# Designing a minibinder against a TorD family chaperone

The binder covers a mixed surface of helices, loops and a short exposed strand, where aromatic and aliphatic side chains lie among charged ones. This surface belongs to a molecular chaperone TorD family protein from Dissulfurirhabdus thermomarina. Every structure and binding verdict here comes from computation rather than experiment.

Target sequence: MFLGRAFQYPDAQVALHGAWTLKKLARDLGLDLPDVPEISLEELQTEYTRLFINSPEGAAAPPYASIYRHRAGFLYQEGHDEALSYYREMGFEPVEGPEPGDHIGFELAFVGLLLEEGRLDLLERFLGGHLLKWYPELAARLLAARPHPFYAALAQVTDACLNRLLEEVVHEEKRVP

The starting binder, 69 residues forming three helices and a short strand: GVEAVREDVKRLVRRLAELAGLGNLERHRQIGEVNAEFFDRMDEALANGEITEAEARQFYYDFMFVRRN

Computed backbone of the complex, before any changes:
Amino acid sequence: MFLGRAFQYPDAQVALHGAWTLKKLARDLGLDLPDVPEISLEELQTEYTRLFINSPEGAAAPPYASIYRHRAGFLYQEGHDEALSYYREMGFEPVEGPEPGDHIGFELAFVGLLLEEGRLDLLERFLGGHLLKWYPELAARLLAARPHPFYAALAQVTDACLNRLLEEVVHEEKRVP
Amino acid sequence: GVEAVREDVKRLVRRLAELAGLGNLERHRQIGEVNAEFFDRMDEALANGEITEAEARQFYYDFMFVRRN
Repeated sequence: MFLGRAFQYPDAQVALHGAWTLKKLARDLGLDLPDVPEISLEELQTEYTRLFINSPEGAAAPPYASIYRHRAGFLYQEGHDEALSYYREMGFEPVEGPEPGDHIGFELAFVGLLLEEGRLDLLERFLGGHLLKWYPELAARLLAARPHPFYAALAQVTDACLNRLLEEVVHEEKRVP
Repeated sequence: GVEAVREDVKRLVRRLAELAGLGNLERHRQIGEVNAEFFDRMDEALANGEITEAEARQFYYDFMFVRRN
């Protein structure tokens, strides 16, 4: 739940506790990351806006699959349809709202949902066939934008989490009973 | 109780659906406010013993996804 929350417009709890949470996750994953200094809510929201919403030249790292996957560059392209096809295989739609269903927040929530439902077969396909085909490009764009260390850590911790999870799922599916 | 939490989550989902048509920055800010209220409600319900951790995770998935009929 934290990683998906951290990719949303920041709230006071993320500003207050998020750096500590990211540092803890980095240690648990064995990542050697720079320290994440404390950040005010206002600074975090300003940085979020620049990275994910808009700047004079457009958002630095738009957090949607359709931007990076297949014929990239626009919302509601094949990357979006690909994400929704995975949700629909589980019998779900993203809730109706202002964000497209291929926003990183929905995709990270879906990872959690697949774990909760024990659908490791679909989790492997979703991670290996979709999410990890585009998320590294988002992370690269985010890091290239010279982000505050909070968002640099978020990008790297998320990448490590997803790769560790894919490795664990592949191992579990090869396990002989 | 869990029914009160369920009604609060349903209200928050409806608020998200009503955000269409706002300007880009105001839309994201309002989404952030709804998300913050959701997580605050989950934290309160957990602390008060209204729900379990498993129920909080299920509410999170219901906040993000809808089952198809």

Each variant is made from the current lead, the best design so far, and compared with it. Replacements are always in the binder.

## 1. D62H and R68K

Do D62H and R68K confer improved recognition of the target? No; predicted recognition is unaffected, and the lead stands.

Position 62, in the third helix, only grazes target Val95 either way. In the binder's tail, Lys68 gives up arginine's salt bridge to target Glu93 but escapes the like charge of target Arg88, so the effects may cancel. The backbone hydrogen bond to target Gly91 survives.

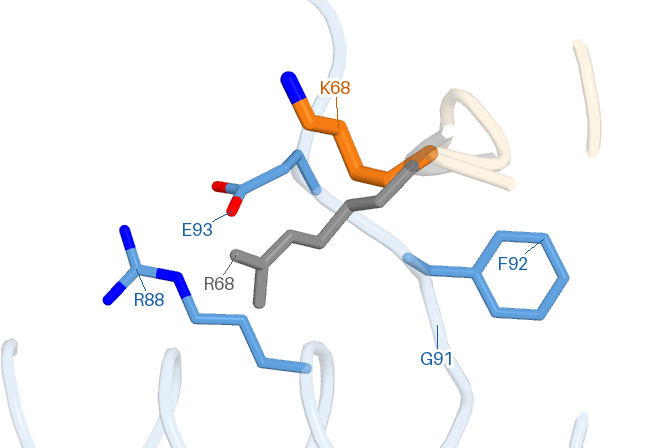
R68K beside target Arg88, Gly91, Phe92 and Glu93, with the old side chain gray, the new one orange and target residues blue. The close-ups each come from a single predicted structure, whose polar contacts are dashed; some don't hold up in repeat predictions, and the text doesn't count them.

## 2. F39Y

Which bin suits F39Y: stronger binder, weaker binder or no change? No change is predicted, so the lead stays.

Phe39, in the second helix, rests against target Met1 and Arg5. Tyrosine keeps the Arg5 contact and hydrogen bonds to target Gln8, but leaves Met1, apparently an even trade.

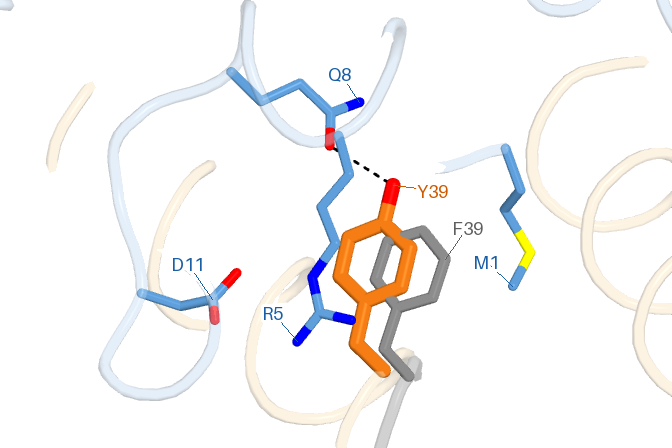
F39Y with target Met1, Arg5, Gln8 and Asp11.

## 3. V66T

Would you keep the V66T variant or drop it? Either way; predicted binding doesn't shift, and Val66 remains.

Threonine loses valine's contact with target Val95 but preserves the backbone hydrogen bond to target Glu93. This strand position seems to contribute mainly through its backbone.

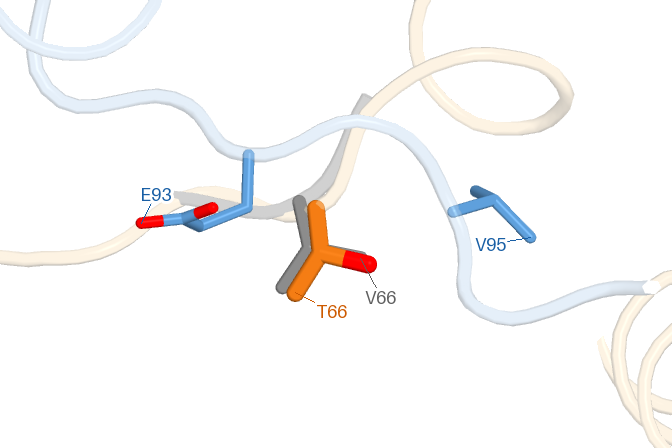
V66T with target Glu93 and Val95.

## 4. R68S

Assume R68S were introduced: is binding predicted to drop? No, it is predicted to stay level, and the lead is unchanged.

Serine sheds arginine's contacts with target Arg88, Phe92 and Glu93, while keeping the backbone bond to target Gly91 and adding a hydrogen bond to that same backbone. As with lysine, the salt bridge appears dispensable.

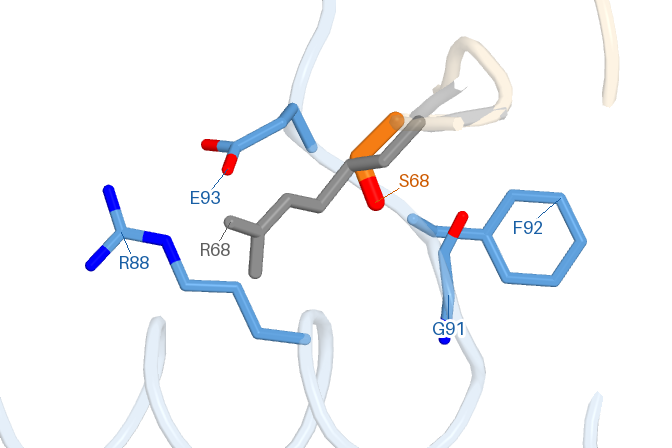
R68S with target Arg88, Gly91, Phe92 and Glu93.

## 5. F65A and R67P

Would F65A with R67P tighten or loosen the grip on the target? Loosen it greatly, by prediction; no reliable bound arrangement emerges, and the variant is discarded.

On the binder's strand, Phe65 sits among target Tyr87, Phe92, Pro94, Phe106, Ala109, Phe110 and Leu113, while Arg67 touches target Phe92 and pairs with Glu117. Alanine would leave that hydrophobic pocket largely empty, and proline could distort the strand. Either might be responsible.

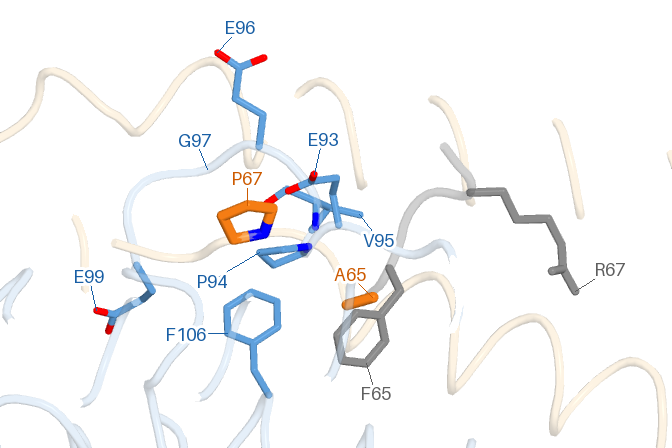
F65A and R67P, overlaid on the earlier design's pose, near target Glu93 to Gly97, Glu99 and Phe106.

## 6. H28V and F65Q

Do H28V and F65Q improve recognition of the target? No, predicted recognition worsens sharply, leaving the binder's placement uncertain and the lead in place.

His28, in the second helix, touches target Ile53 and hydrogen bonds to target Glu99, a bond valine's side chain cannot make. Glutamine offers a polar amide to the oily pocket around binder Phe65. Both are plausible costs, and this variant cannot separate them.

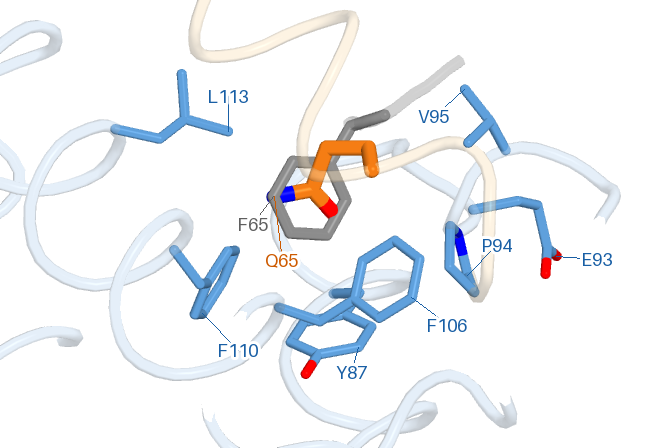
F65Q, overlaid on the earlier design's pose, with target Tyr87, Glu93, Pro94, Val95, Phe106, Phe110 and Leu113.

## 7. A17E and V66K

Where do A17E and V66K together belong: stronger, weaker or no change? The prediction is no change, and neither is carried forward.

Glu17, in the first helix, touches target Glu96 as alanine does. Lys66 swaps contact with target Val95 for contact with Glu93 and retains the backbone bond. Binder Arg67 also loses its salt bridge to target Glu117, with no evident net penalty.

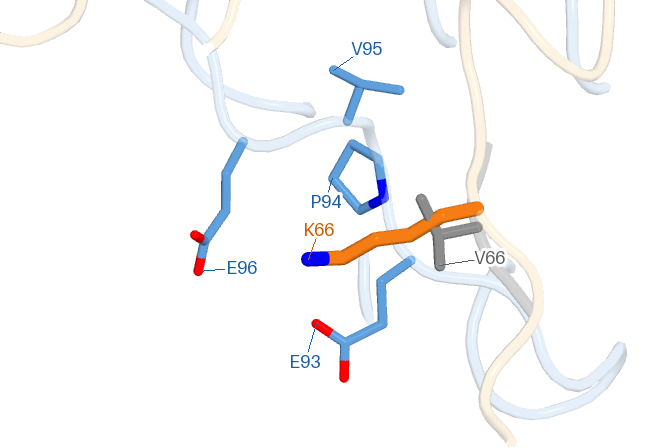
V66K with target Glu93, Pro94, Val95 and Glu96.

## 8. N24Q and F65H

Would you keep or drop a variant carrying N24Q and F65H? Drop it; predicted binding suffers badly, and the model cannot place the binder with confidence.

Asn24, in the second helix, hydrogen bonds to the backbone of target Ile53, and the longer glutamine may fit poorly. Histidine is smaller and more polar than Phe65. Every variant lacking that phenylalanine fares badly, which implicates it, although each carries another replacement too.

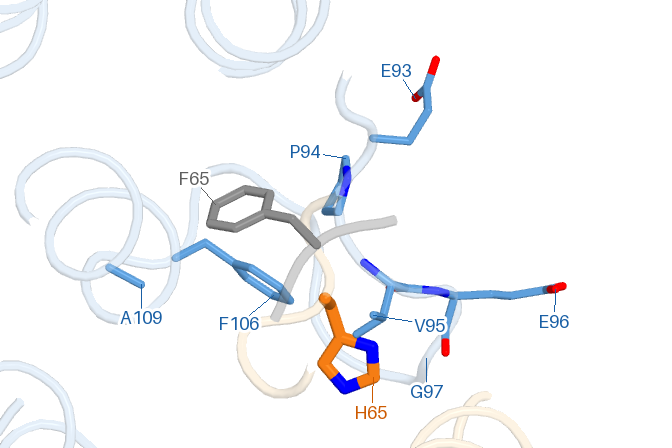
F65H, overlaid on the earlier design's pose, near target Glu93 to Gly97, Phe106 and Ala109.

## 9. R29P

Suppose R29P were introduced: is binding predicted to drop? No, it is predicted to rise, and this variant becomes the current lead.

Both residues lie against target Tyr9 from the second helix, so the contacts do not explain the gain. Proline usually disturbs helices, but here its rigid ring may suit the local backbone shape or sit well against the aromatic ring.

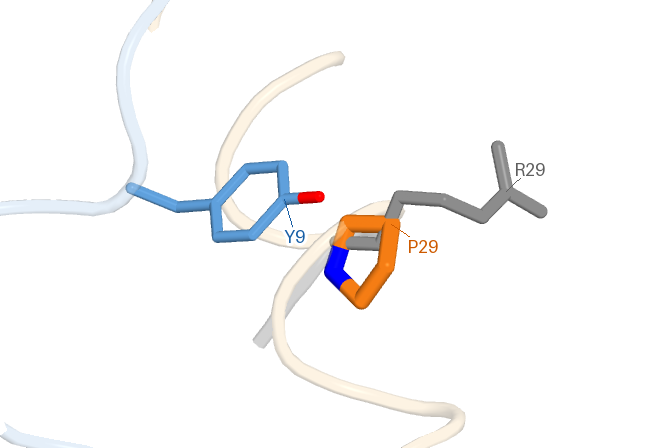
R29P beside target Tyr9.

## 10. P29R and R67Y

Would P29R with R67Y tighten or loosen the grip? The expected grip is far looser, with no dependable docking, so the lead keeps Pro29 and Arg67.

P29R restores the original neighbor of target Tyr9, making this the starting design plus R67Y. Since the starting design does dock, the collapse points to Tyr67. A bulky, neutral ring may not fit where arginine lies along target Phe92.

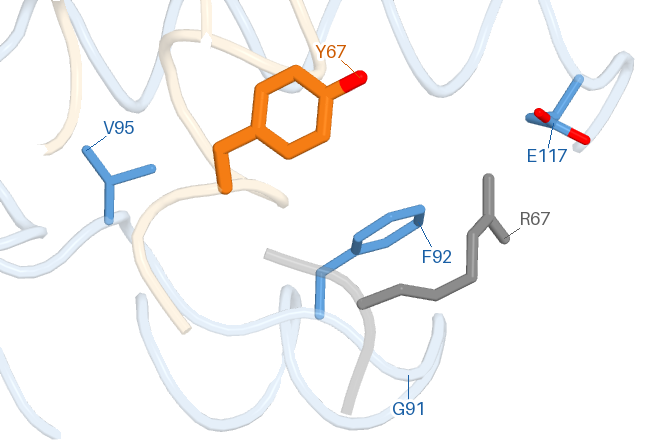
R67Y, overlaid on the earlier design's pose, with target Gly91, Phe92, Val95 and Glu117.

## 11. P29L

Does P29L confer improved recognition of the target? No, predicted recognition worsens, and Pro29 stays.

Leucine still touches target Tyr9, so a nonpolar contact alone seems insufficient. Elsewhere, binder Ala36 leaves target Asp11, binder Asp40 approaches that like charge, and binder Asp43 pairs with target Arg5. These shifts suggest that proline influences how the helix sits.

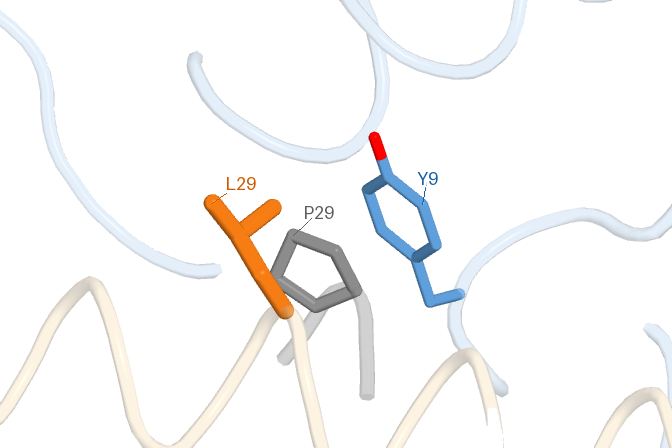
P29L beside target Tyr9.

## 12. R67K

Is the R67K variant a stronger binder, a weaker one or unchanged? Unchanged, as modelled, so Arg67 is retained.

In the current lead, Arg67 rests on target Phe92 without a salt bridge to Glu117. Lysine makes the same contact, suggesting that either long, flexible, positive side chain serves.

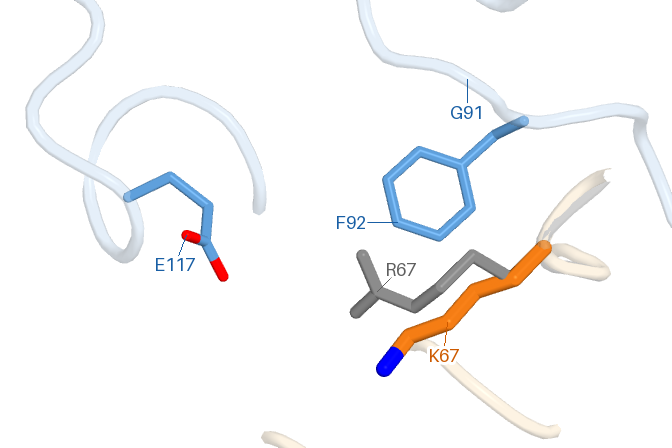
R67K with target Gly91, Phe92 and Glu117.

## 13. P29A and F63Y

Is a variant with P29A and F63Y one to keep or drop? Drop it; binding is expected to suffer.

Alanine scarcely reaches target Tyr9, while position 63, in the third helix, only brushes target Val95 with either ring. Losing proline is the likelier cause, given the leucine result, but F63Y may contribute.

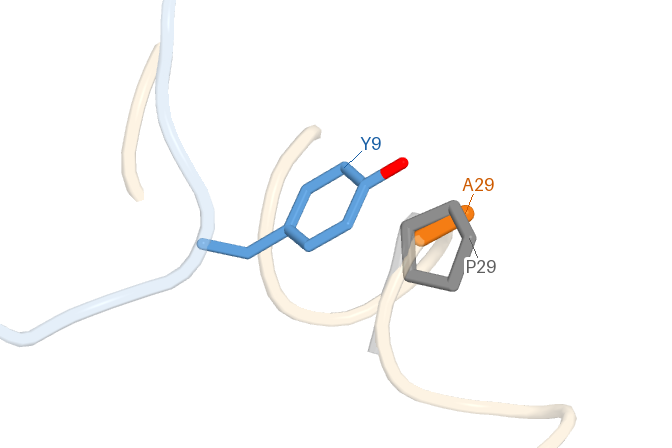
P29A beside target Tyr9.

## 14. R57K

Assume R57K were made: would predicted binding drop? No, it stays level, and the lead holds.

Arginine and lysine both form a salt bridge from the third helix to target Glu116. The shared positive charge probably matters more than its exact shape.

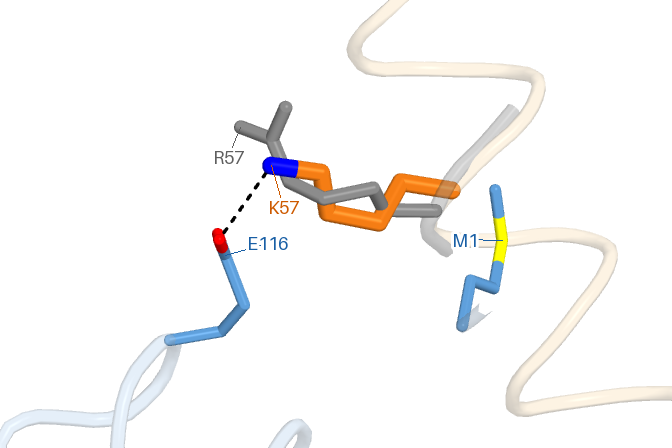
R57K with target Met1 and Glu116.

## 15. R67H

Would R67H tighten or loosen the grip? It is predicted to loosen it severely, with no trustworthy complex, and is rejected.

This lone replacement shows that position 67 is sensitive. Histidine is shorter than arginine and mostly neutral. Like tyrosine, it puts a ring where a flexible, positive chain seems to suit target Phe92 and the nearby Glu117.

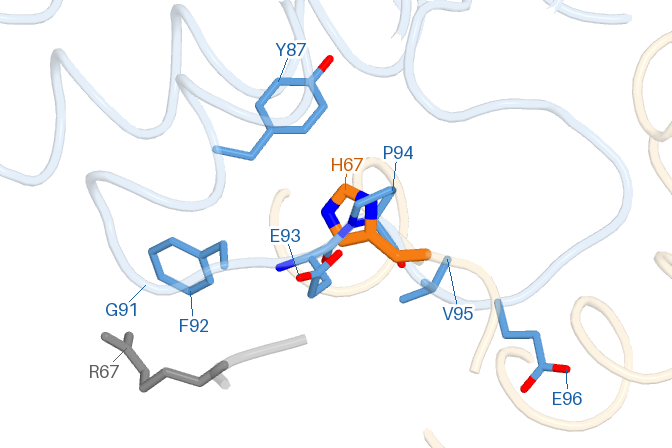
R67H, overlaid on the earlier design's pose, near target Tyr87 and Gly91 to Glu96.

## 16. A17P

Does A17P improve recognition of the target? Yes, predicted recognition improves, making this the current lead.

Proline touches target Glu96, just as alanine and glutamate do, so the contacts leave the gain unexplained. Its restricted backbone may position this part of the first helix more favorably.

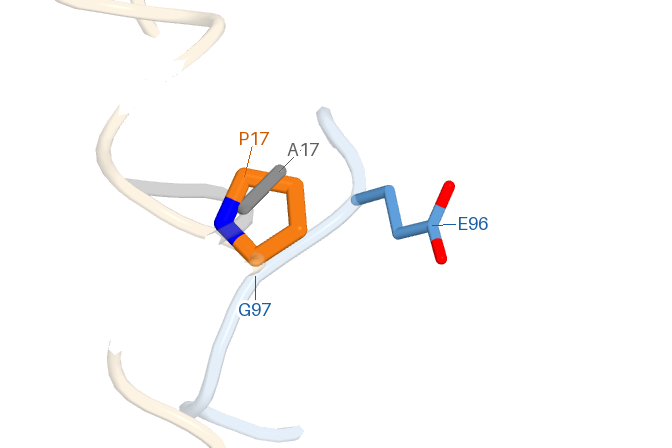
A17P with target Glu96 and Gly97.

## 17. A54R and Y61I

Which bin fits A54R with Y61I: stronger, weaker or no change? A stronger binder is predicted, and it takes over as the lead.

Both positions lie in the third helix. Ala54 has no consistent target contact, whereas arginine forms a salt bridge with target Glu116. Ile61 gives up tyrosine's contact and hydrogen bond with target Gly112, keeps Leu113 and Glu116, and reaches Phe92. Charge pairing and nonpolar fit could both help, but neither replacement is tested alone.

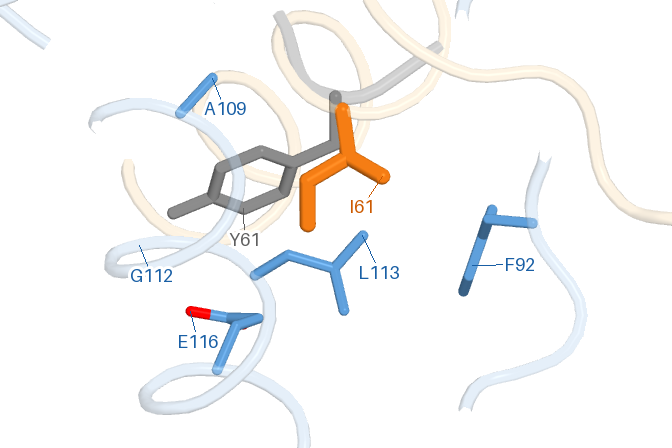
Y61I with target Phe92, Ala109, Gly112, Leu113 and Glu116.

## The resulting design

The best design carries A17P, R29P, A54R and Y61I. Its predicted binding is far better than the starting design's, and its interface is modelled with confidence.

Final sequence: GVEAVREDVKRLVRRLPELAGLGNLERHPQIGEVNAEFFDRMDEALANGEITEREARQFYIDFMFVRRN

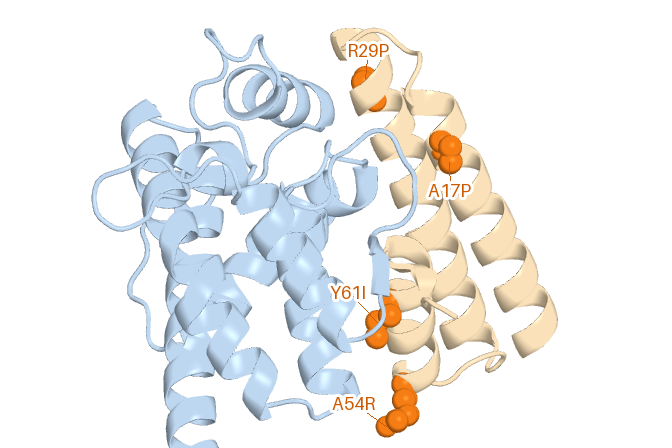
The final complex, with the target pale blue, the binder pale orange and side chains that differ from the start as orange spheres.

## What this target wants

The predictions favor phenylalanine at binder position 65, filling the hydrophobic pocket that includes target Phe92, Phe106, Phe110 and Leu113. Around it, the backbones of binder residues 64, 66 and 68 bond to target Val95, Glu93 and Gly91, and the side chains at 66 and 68 tolerate variety.

They also favor arginine or lysine at binder positions 57 and 67, proline at 17 and 29, and Arg54 together with Ile61 near target Glu116 and Leu113.

The computed results argue against histidine or tyrosine at binder position 67 and against giving up Pro29. Smaller or polar residues at 65 also look risky, although those replacements are only tested in combination.